The target is a DUF4174 domain-containing protein from Maribacter: MKRTIPLAIILLFLYTQKMYSQNLSDYTWKNRILILTDTDSERSSSKRAFDLVNSQLNSWQERDVVVLFLFNKNLTTISQERINYEREFPEKFNGYILIGKDGGIKLKETYPLIPKKVFDLIDGMPMRQAEMRANNDQ

The starting design is a 68-residue minibinder: LRFIRVLRRFLRTPETDLAERERLVDELERLANSGDAPDADTERDFQKFARHRRRELEEAQARARAAQ

Structure prediction before any mutation:
Amino acid sequence: MKRTIPLAIILLFLYTQKMYSQNLSDYTWKNRILILTDTDSERSSSKRAFDLVNSQLNSWQERDVVVLFLFNKNLTTISQERINYEREFPEKFNGYILIGKDGGIKLKETYPLIPKKVFDLIDGMPMRQAEMRANNDQ
Amino acid sequence: LRFIRVLRRFLRTPETDLAERERLVDELERLANSGDAPDADTERDFQKFARHRRRELEEAQARARAAQ
Repeated sequence: MKRTIPLAIILLFLYTQKMYSQNLSDYTWKNRILILTDTDSERSSSKRAFDLVNSQLNSWQERDVVVLFLFNKNLTTISQERINYEREFPEKFNGYILIGKDGGIKLKETYPLIPKKVFDLIDGMPMRQAEMRANNDQ
Repeated sequence: LRFIRVLRRFLRTPETDLAERERLVDELERLANSGDAPDADTERDFQKFARHRRRELEEAQARARAAQ
């Protein structure tokens, strides 16, 4: 059986791979980002923090927070999809980082994750206050 | 606040529905400049969000024209 792969199919394949690349900047002006870091290959710290996130998932989702994982300079989603980024993050940091919708780092704290601290910080932001008012107007 | 409601509708609108997205961006810009915001910091944020949505829409419109 012969299957020829014409040049057009090869080019489409390369094009679709480029289309599915994810960039950290894609979240700017859409989501807040909680980055869970690890310093060892077991990734135990970020897994424990993520369990805590899931125990209050509705609260994080209400604040438009997306969780990403950082280990050995690799930034990934929960499904292990690679996220490209150009900014610097602290090396050998074992904690969590909050990035606001404007792309700025708003919080950098060592573990354990303290959701109330993060929620209180977010809830003090002008855009979050506008979001909460919009929810109440409905 | 109406700005947030319109922004959420924009983000839920399919990227291929350029006509609706354009209508929503027009409304975002109008609201950001019409005093819908409760204070100056929020107004600045509204304007930044609206500018980004306008840029995003313009890029999508350009891609659609190139694909004709």

The site combines a helical stretch of the target, from Pro126 to Asn135, with loop residues including Trp29, Lys30 and Asp137. The binder's N-terminus and first helix lie along the helical stretch, while its third helix runs from target Pro126 and Met127 across to Trp29 and Lys30. All structures and outcomes described here are computational predictions, untested by experiment.

## Arg8Glu

The arginine 8 to glutamate mutant is dropped, as it is predicted to bind far worse than the starting design. Arg8, on the binder's first helix, hydrogen-bonds to target Asn135. Glutamate is shorter and cannot donate that bond, which may explain why the mutant has no reliable placement.

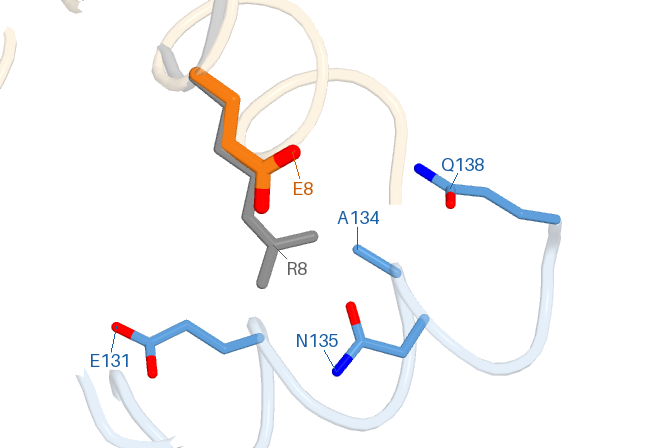
Arginine 8 (gray) to glutamate (orange), overlaid on the earlier pose, with target Glu131, Ala134, Asn135 and Gln138 (blue). Dashes in these pictures mark polar contacts in a single prediction; some don't hold up in repeat predictions, and the text doesn't count them.

## Leu7His

Against the running best, leucine 7 to histidine gives stronger predicted binding and is kept. This first-helix position trades a marginal contact with target Met127 for one with Trp29, and binder Ile4 stops packing against Met127. Histidine may suit the neighbouring indole ring, but such faint contacts hardly explain the gain.

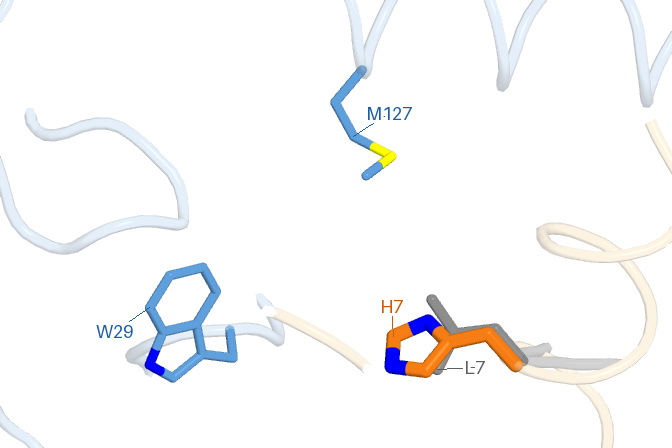
Leucine 7 to histidine, with target Trp29 and Met127.

## Ile4His

Consider isoleucine 4 to histidine: predicted affinity falls sharply. Binder Ile4 rests against Ala130, Glu131 and Ala134 on the target helix, whereas the mutant finds no convincing binding mode. A surface built around alanine methyl groups probably prefers an aliphatic partner to a polar ring.

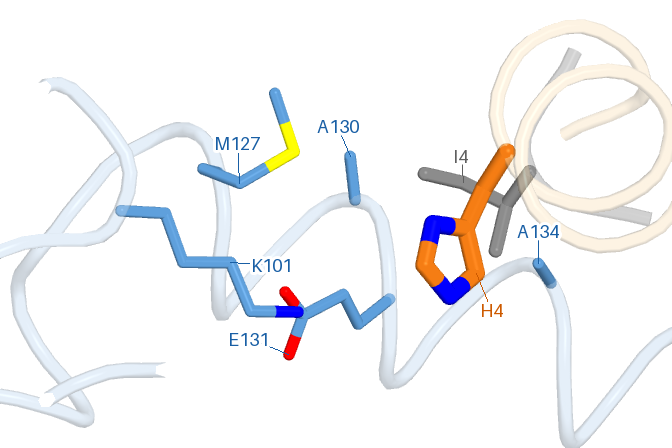
Isoleucine 4 to histidine, with target Ala130, Glu131 and Ala134.

## Leu1Trp

Upon mutation of leucine 1 to tryptophan, the complex is expected to form less readily. The binder's N-terminal leucine touches target Ala130 and makes a backbone hydrogen bond to Asp137. Tryptophan loses both and lies against target Arg133, suggesting that its bulk displaces the terminus.

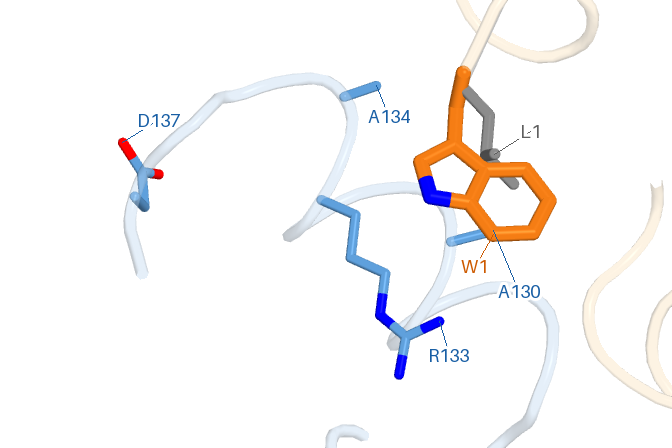
Leucine 1 to tryptophan, with target Ala130, Arg133 and Asp137.

## Arg8Gln

The arginine 8 to glutamine mutant is discarded, with far worse computed binding. The hydrogen bond to target Asn135 disappears, as does the backbone bond from binder Leu1 to target Asp137. Glutamine can donate hydrogen bonds yet finds no lasting partner, so arginine's reach or charge probably matters.

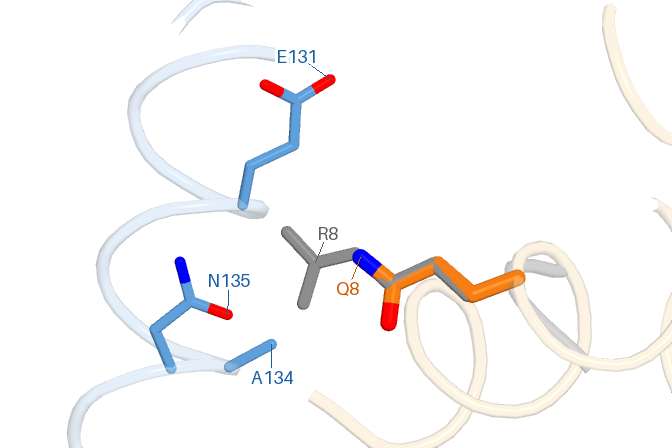
Arginine 8 to glutamine, with target Glu131, Ala134 and Asn135.

## His7Trp

Compared with the running best, histidine 7 to tryptophan gives far weaker modelled binding. Binder His7 only brushes target Trp29, but with tryptophan the binder cannot be placed with certainty. There may be too little room for the larger ring.

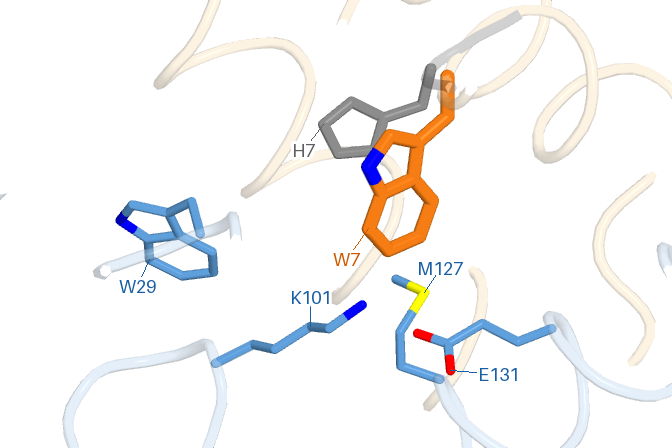
Histidine 7 to tryptophan, overlaid on the earlier pose, with target Trp29, Lys101, Met127 and Glu131.

## Thr42Trp

With threonine 42 to tryptophan, predicted affinity is greatly lowered. Thr42, on the binder's third helix, grazes target Pro126 and Ala130, and the mutant yields no well-defined complex. An indole so close to the target helix probably obstructs its approach.

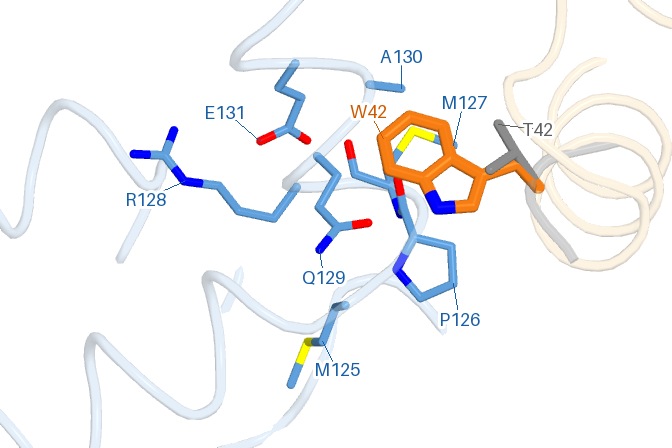
Threonine 42 to tryptophan, overlaid on the earlier pose, with target Met125 through Glu131.

## Asp45Glu

Upon mutation of aspartate 45 to glutamate, the complex is predicted to form more readily, and the mutant becomes the running best. Either side chain on the third helix makes only glancing contact with target Pro126 and Met127. The extra methylene may improve the fit, but the contacts offer no explanation.

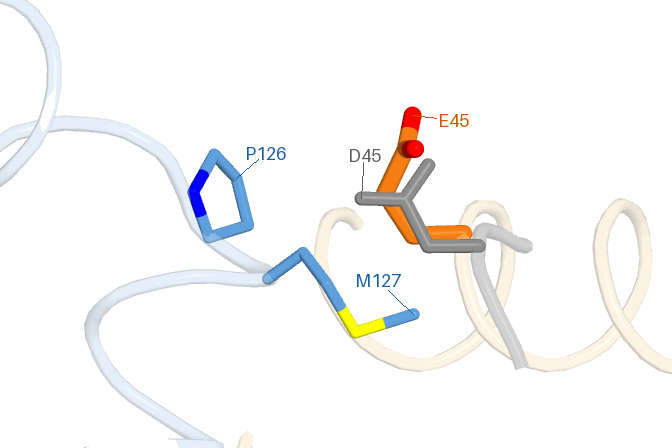
Aspartate 45 to glutamate, with target Pro126 and Met127.

## Leu1Asp

The leucine 1 to aspartate mutant is retained, since it is predicted to bind better. Aspartate preserves the contact with target Ala130 and forms a salt bridge with Arg133. This charge pairing apparently outweighs losing the backbone bond to target Asp137 and the packing of binder Pro38 against Arg133.

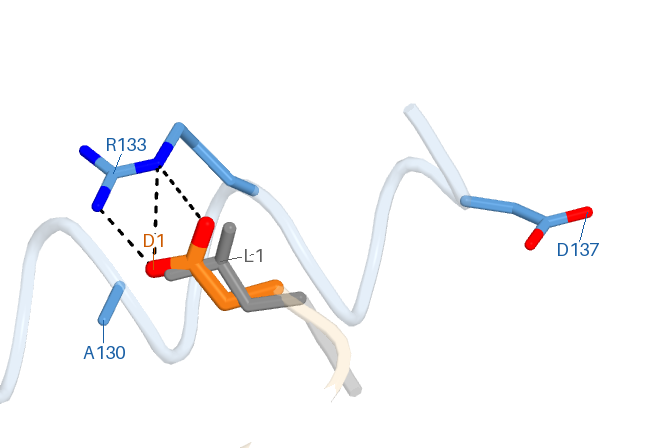
Leucine 1 to aspartate, with target Ala130, Arg133 and Asp137.

## Lys48His

Set against the running best, lysine 48 to histidine weakens computed binding. Lys48, on the binder's third helix, lies against target Trp29 and forms a salt bridge with Asp102. Histidine, shorter and mostly neutral, keeps only the Trp29 contact, while binder Arg53 loses its own packing there. Either loss could contribute.

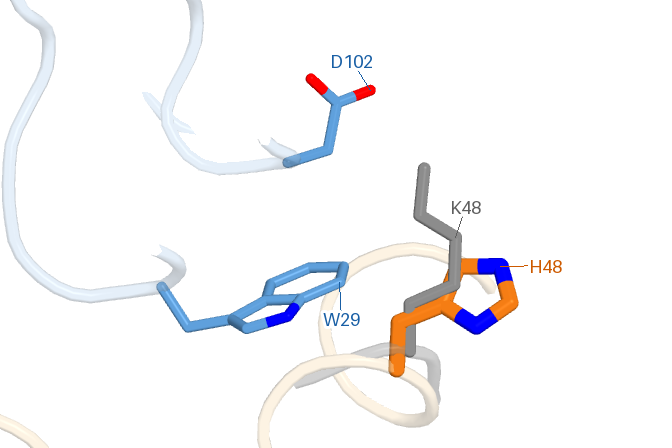
Lysine 48 to histidine, with target Trp29 and Asp102.

## Arg5Lys

Consider arginine 5 to lysine: predicted affinity is neither appreciably raised nor lowered, and arginine stays. From the first helix, Arg5 skims target Ala134, Asp137 and Gln138, whereas lysine settles against Asp137 in a salt bridge. An ion pair at the interface edge may barely repay the cost of shedding water.

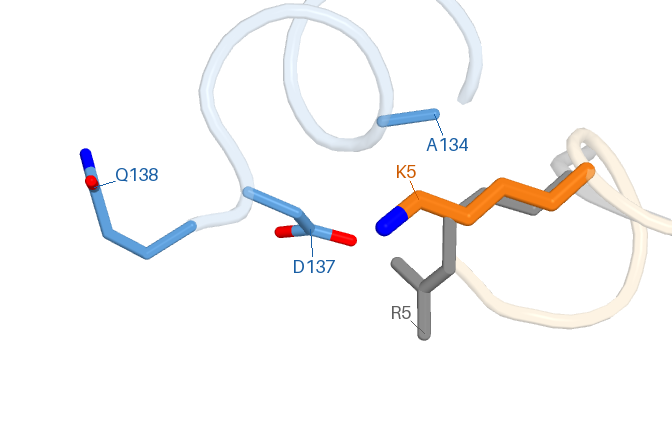
Arginine 5 to lysine, with target Ala134, Asp137 and Gln138.

## Phe46Tyr

After mutation of phenylalanine 46 to tyrosine, the modelled complex forms about as readily, so the running best stands. Both rings cover target Met127 and Ala130 from the third helix, suggesting that the hydroxyl is simply tolerated. Binder Asp1 gains contacts with target Arg133, Ala134 and Asp137, while binder Asp41 leaves target Pro126.

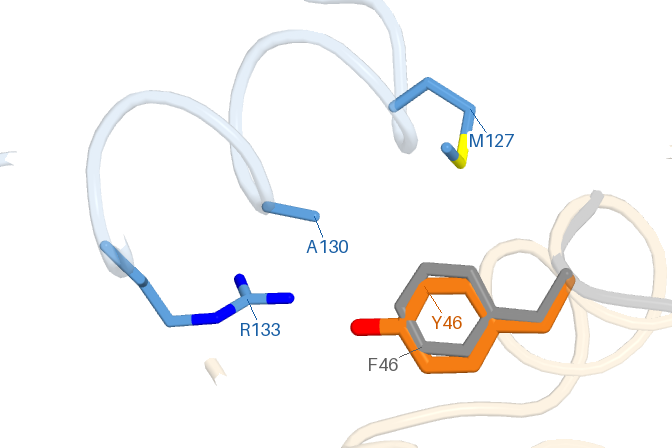
Phenylalanine 46 to tyrosine, with target Met127, Ala130 and Arg133.

## Arg5Ala

The arginine 5 to alanine mutant brings no real gain or loss in predicted binding and is not adopted. Alanine gives up the light contacts with target Ala134, Asp137 and Gln138, while binder Asp1 gains a backbone bond to Asp137. The side chain at position 5 appears dispensable.

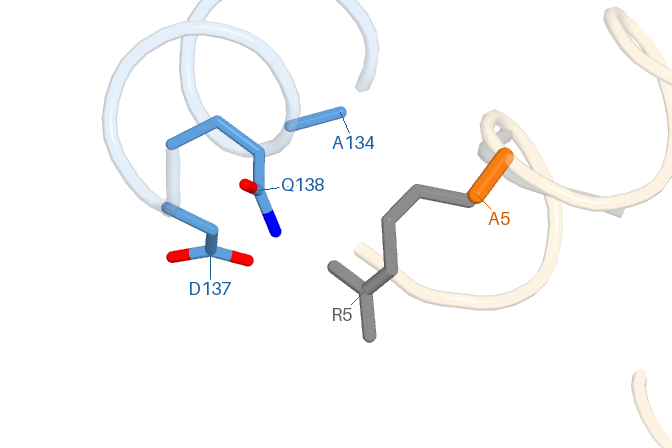
Arginine 5 to alanine, with target Ala134, Asp137 and Gln138.

## Phe46Ala

Relative to the running best, phenylalanine 46 to alanine gives far weaker predicted binding. Where the ring covers target Met127 and Ala130, alanine scarcely reaches Met127, probably leaving a hydrophobic gap. Binder Lys48 also loses its salt bridge to target Asp102. New contacts from binder Phe3 to target Met127, and from binder Asp1 to target Asp137, do not compensate.

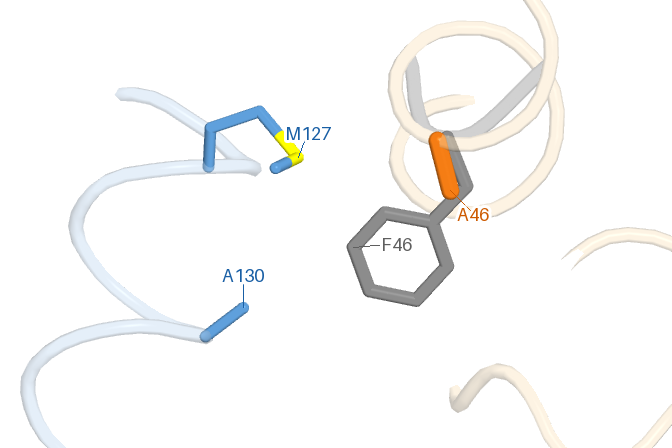
Phenylalanine 46 to alanine, with target Met127 and Ala130.

## His52Leu

With histidine 52 to leucine, computed affinity is greatly lowered. His52, on the binder's third helix, sits against target Trp29, and the mutant has no dependable bound arrangement. Hydrophobicity alone seems unable to replace the flat, polar imidazole.

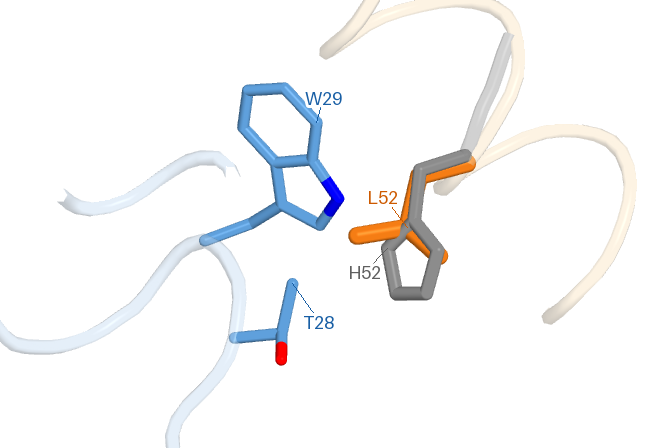
Histidine 52 to leucine, with target Thr28 and Trp29.

## Phe49Ala

Upon mutation of phenylalanine 49 to alanine, the complex is expected to form more readily, and the change is carried forward. Binder Phe49 touches target Trp29, Lys101 and Met127, but alanine reaches only Trp29. Binder His7 and Glu45 now also pack against Trp29, suggesting that removing the ring lets its neighbours close in. The gain comes despite losing binder Lys48's salt bridge to target Asp102 and binder Arg53's hydrogen bond to the Trp29 backbone.

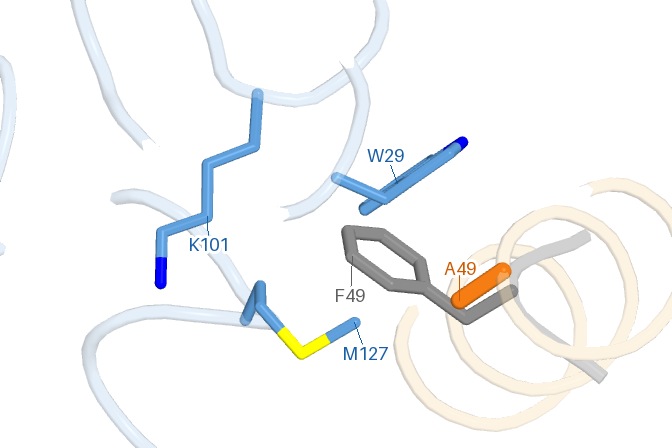
Phenylalanine 49 to alanine, with target Trp29, Lys101 and Met127.

## Lys48Met

The lysine 48 to methionine mutant is predicted to bind about equally well, and lysine remains. Both side chains lie against target Trp29. Elsewhere, binder Asp1 loses its packing with target Ala130, and binder Glu45 is no longer near the like charge of target Asp102. With lysine's salt bridge already absent, a long, flexible side chain may suffice.

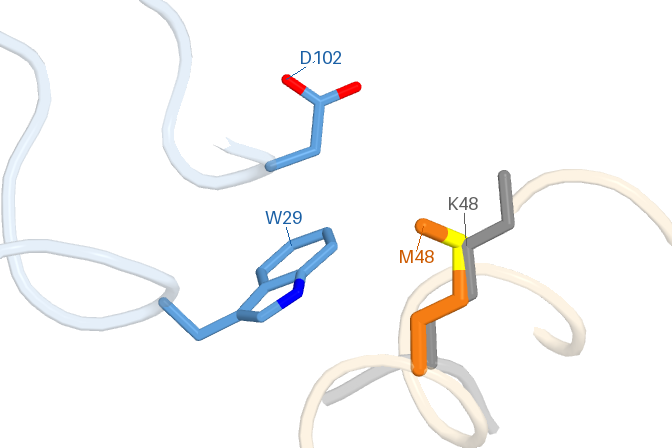
Lysine 48 to methionine, with target Trp29 and Asp102.

## The final design and the target's preferences

The best design overall combines leucine 1 to aspartate, leucine 7 to histidine, aspartate 45 to glutamate and phenylalanine 49 to alanine, and is predicted to bind far better than the starting design. Its sequence is: DRFIRVHRRFLRTPETDLAERERLVDELERLANSGDAPDADTEREFQKAARHRRRELEEAQARARAAQ

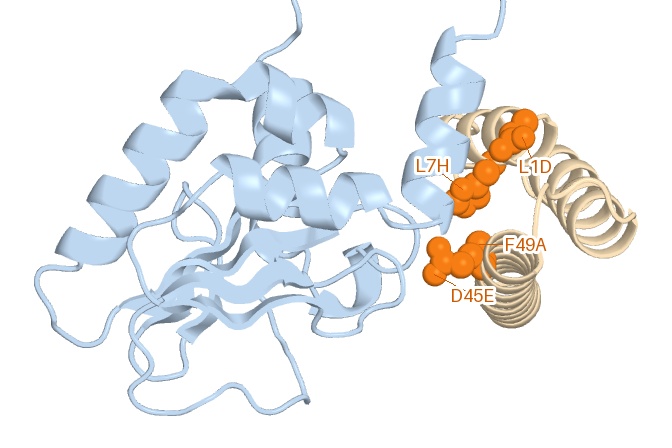
The final complex, with the target pale blue, the binder pale orange and the mutated side chains as orange spheres.

The final interface is modelled with confidence. Along the target helix, the predictions favor a binder with aspartate at position 1 to pair with Arg133, aliphatic isoleucine at 4 against Ala130 and Ala134, arginine at 8 to reach Asn135, and an aromatic ring at 46 over Met127 and Ala130. Glutamate is preferred at 45, where it ultimately hydrogen-bonds to the backbone of target Met127.

Around target Trp29, they favor close packing from histidines at binder positions 7 and 52, a small residue at 49 and a long, flexible one at 48. Position 5 tolerates substitution, although its arginine pairs with target Asp137 in the final model. The changes to avoid, on these predictions, are tryptophan at 1, 7 or 42, histidine at 4 or 48, glutamate or glutamine at 8, and loss of the ring at 46 or 52.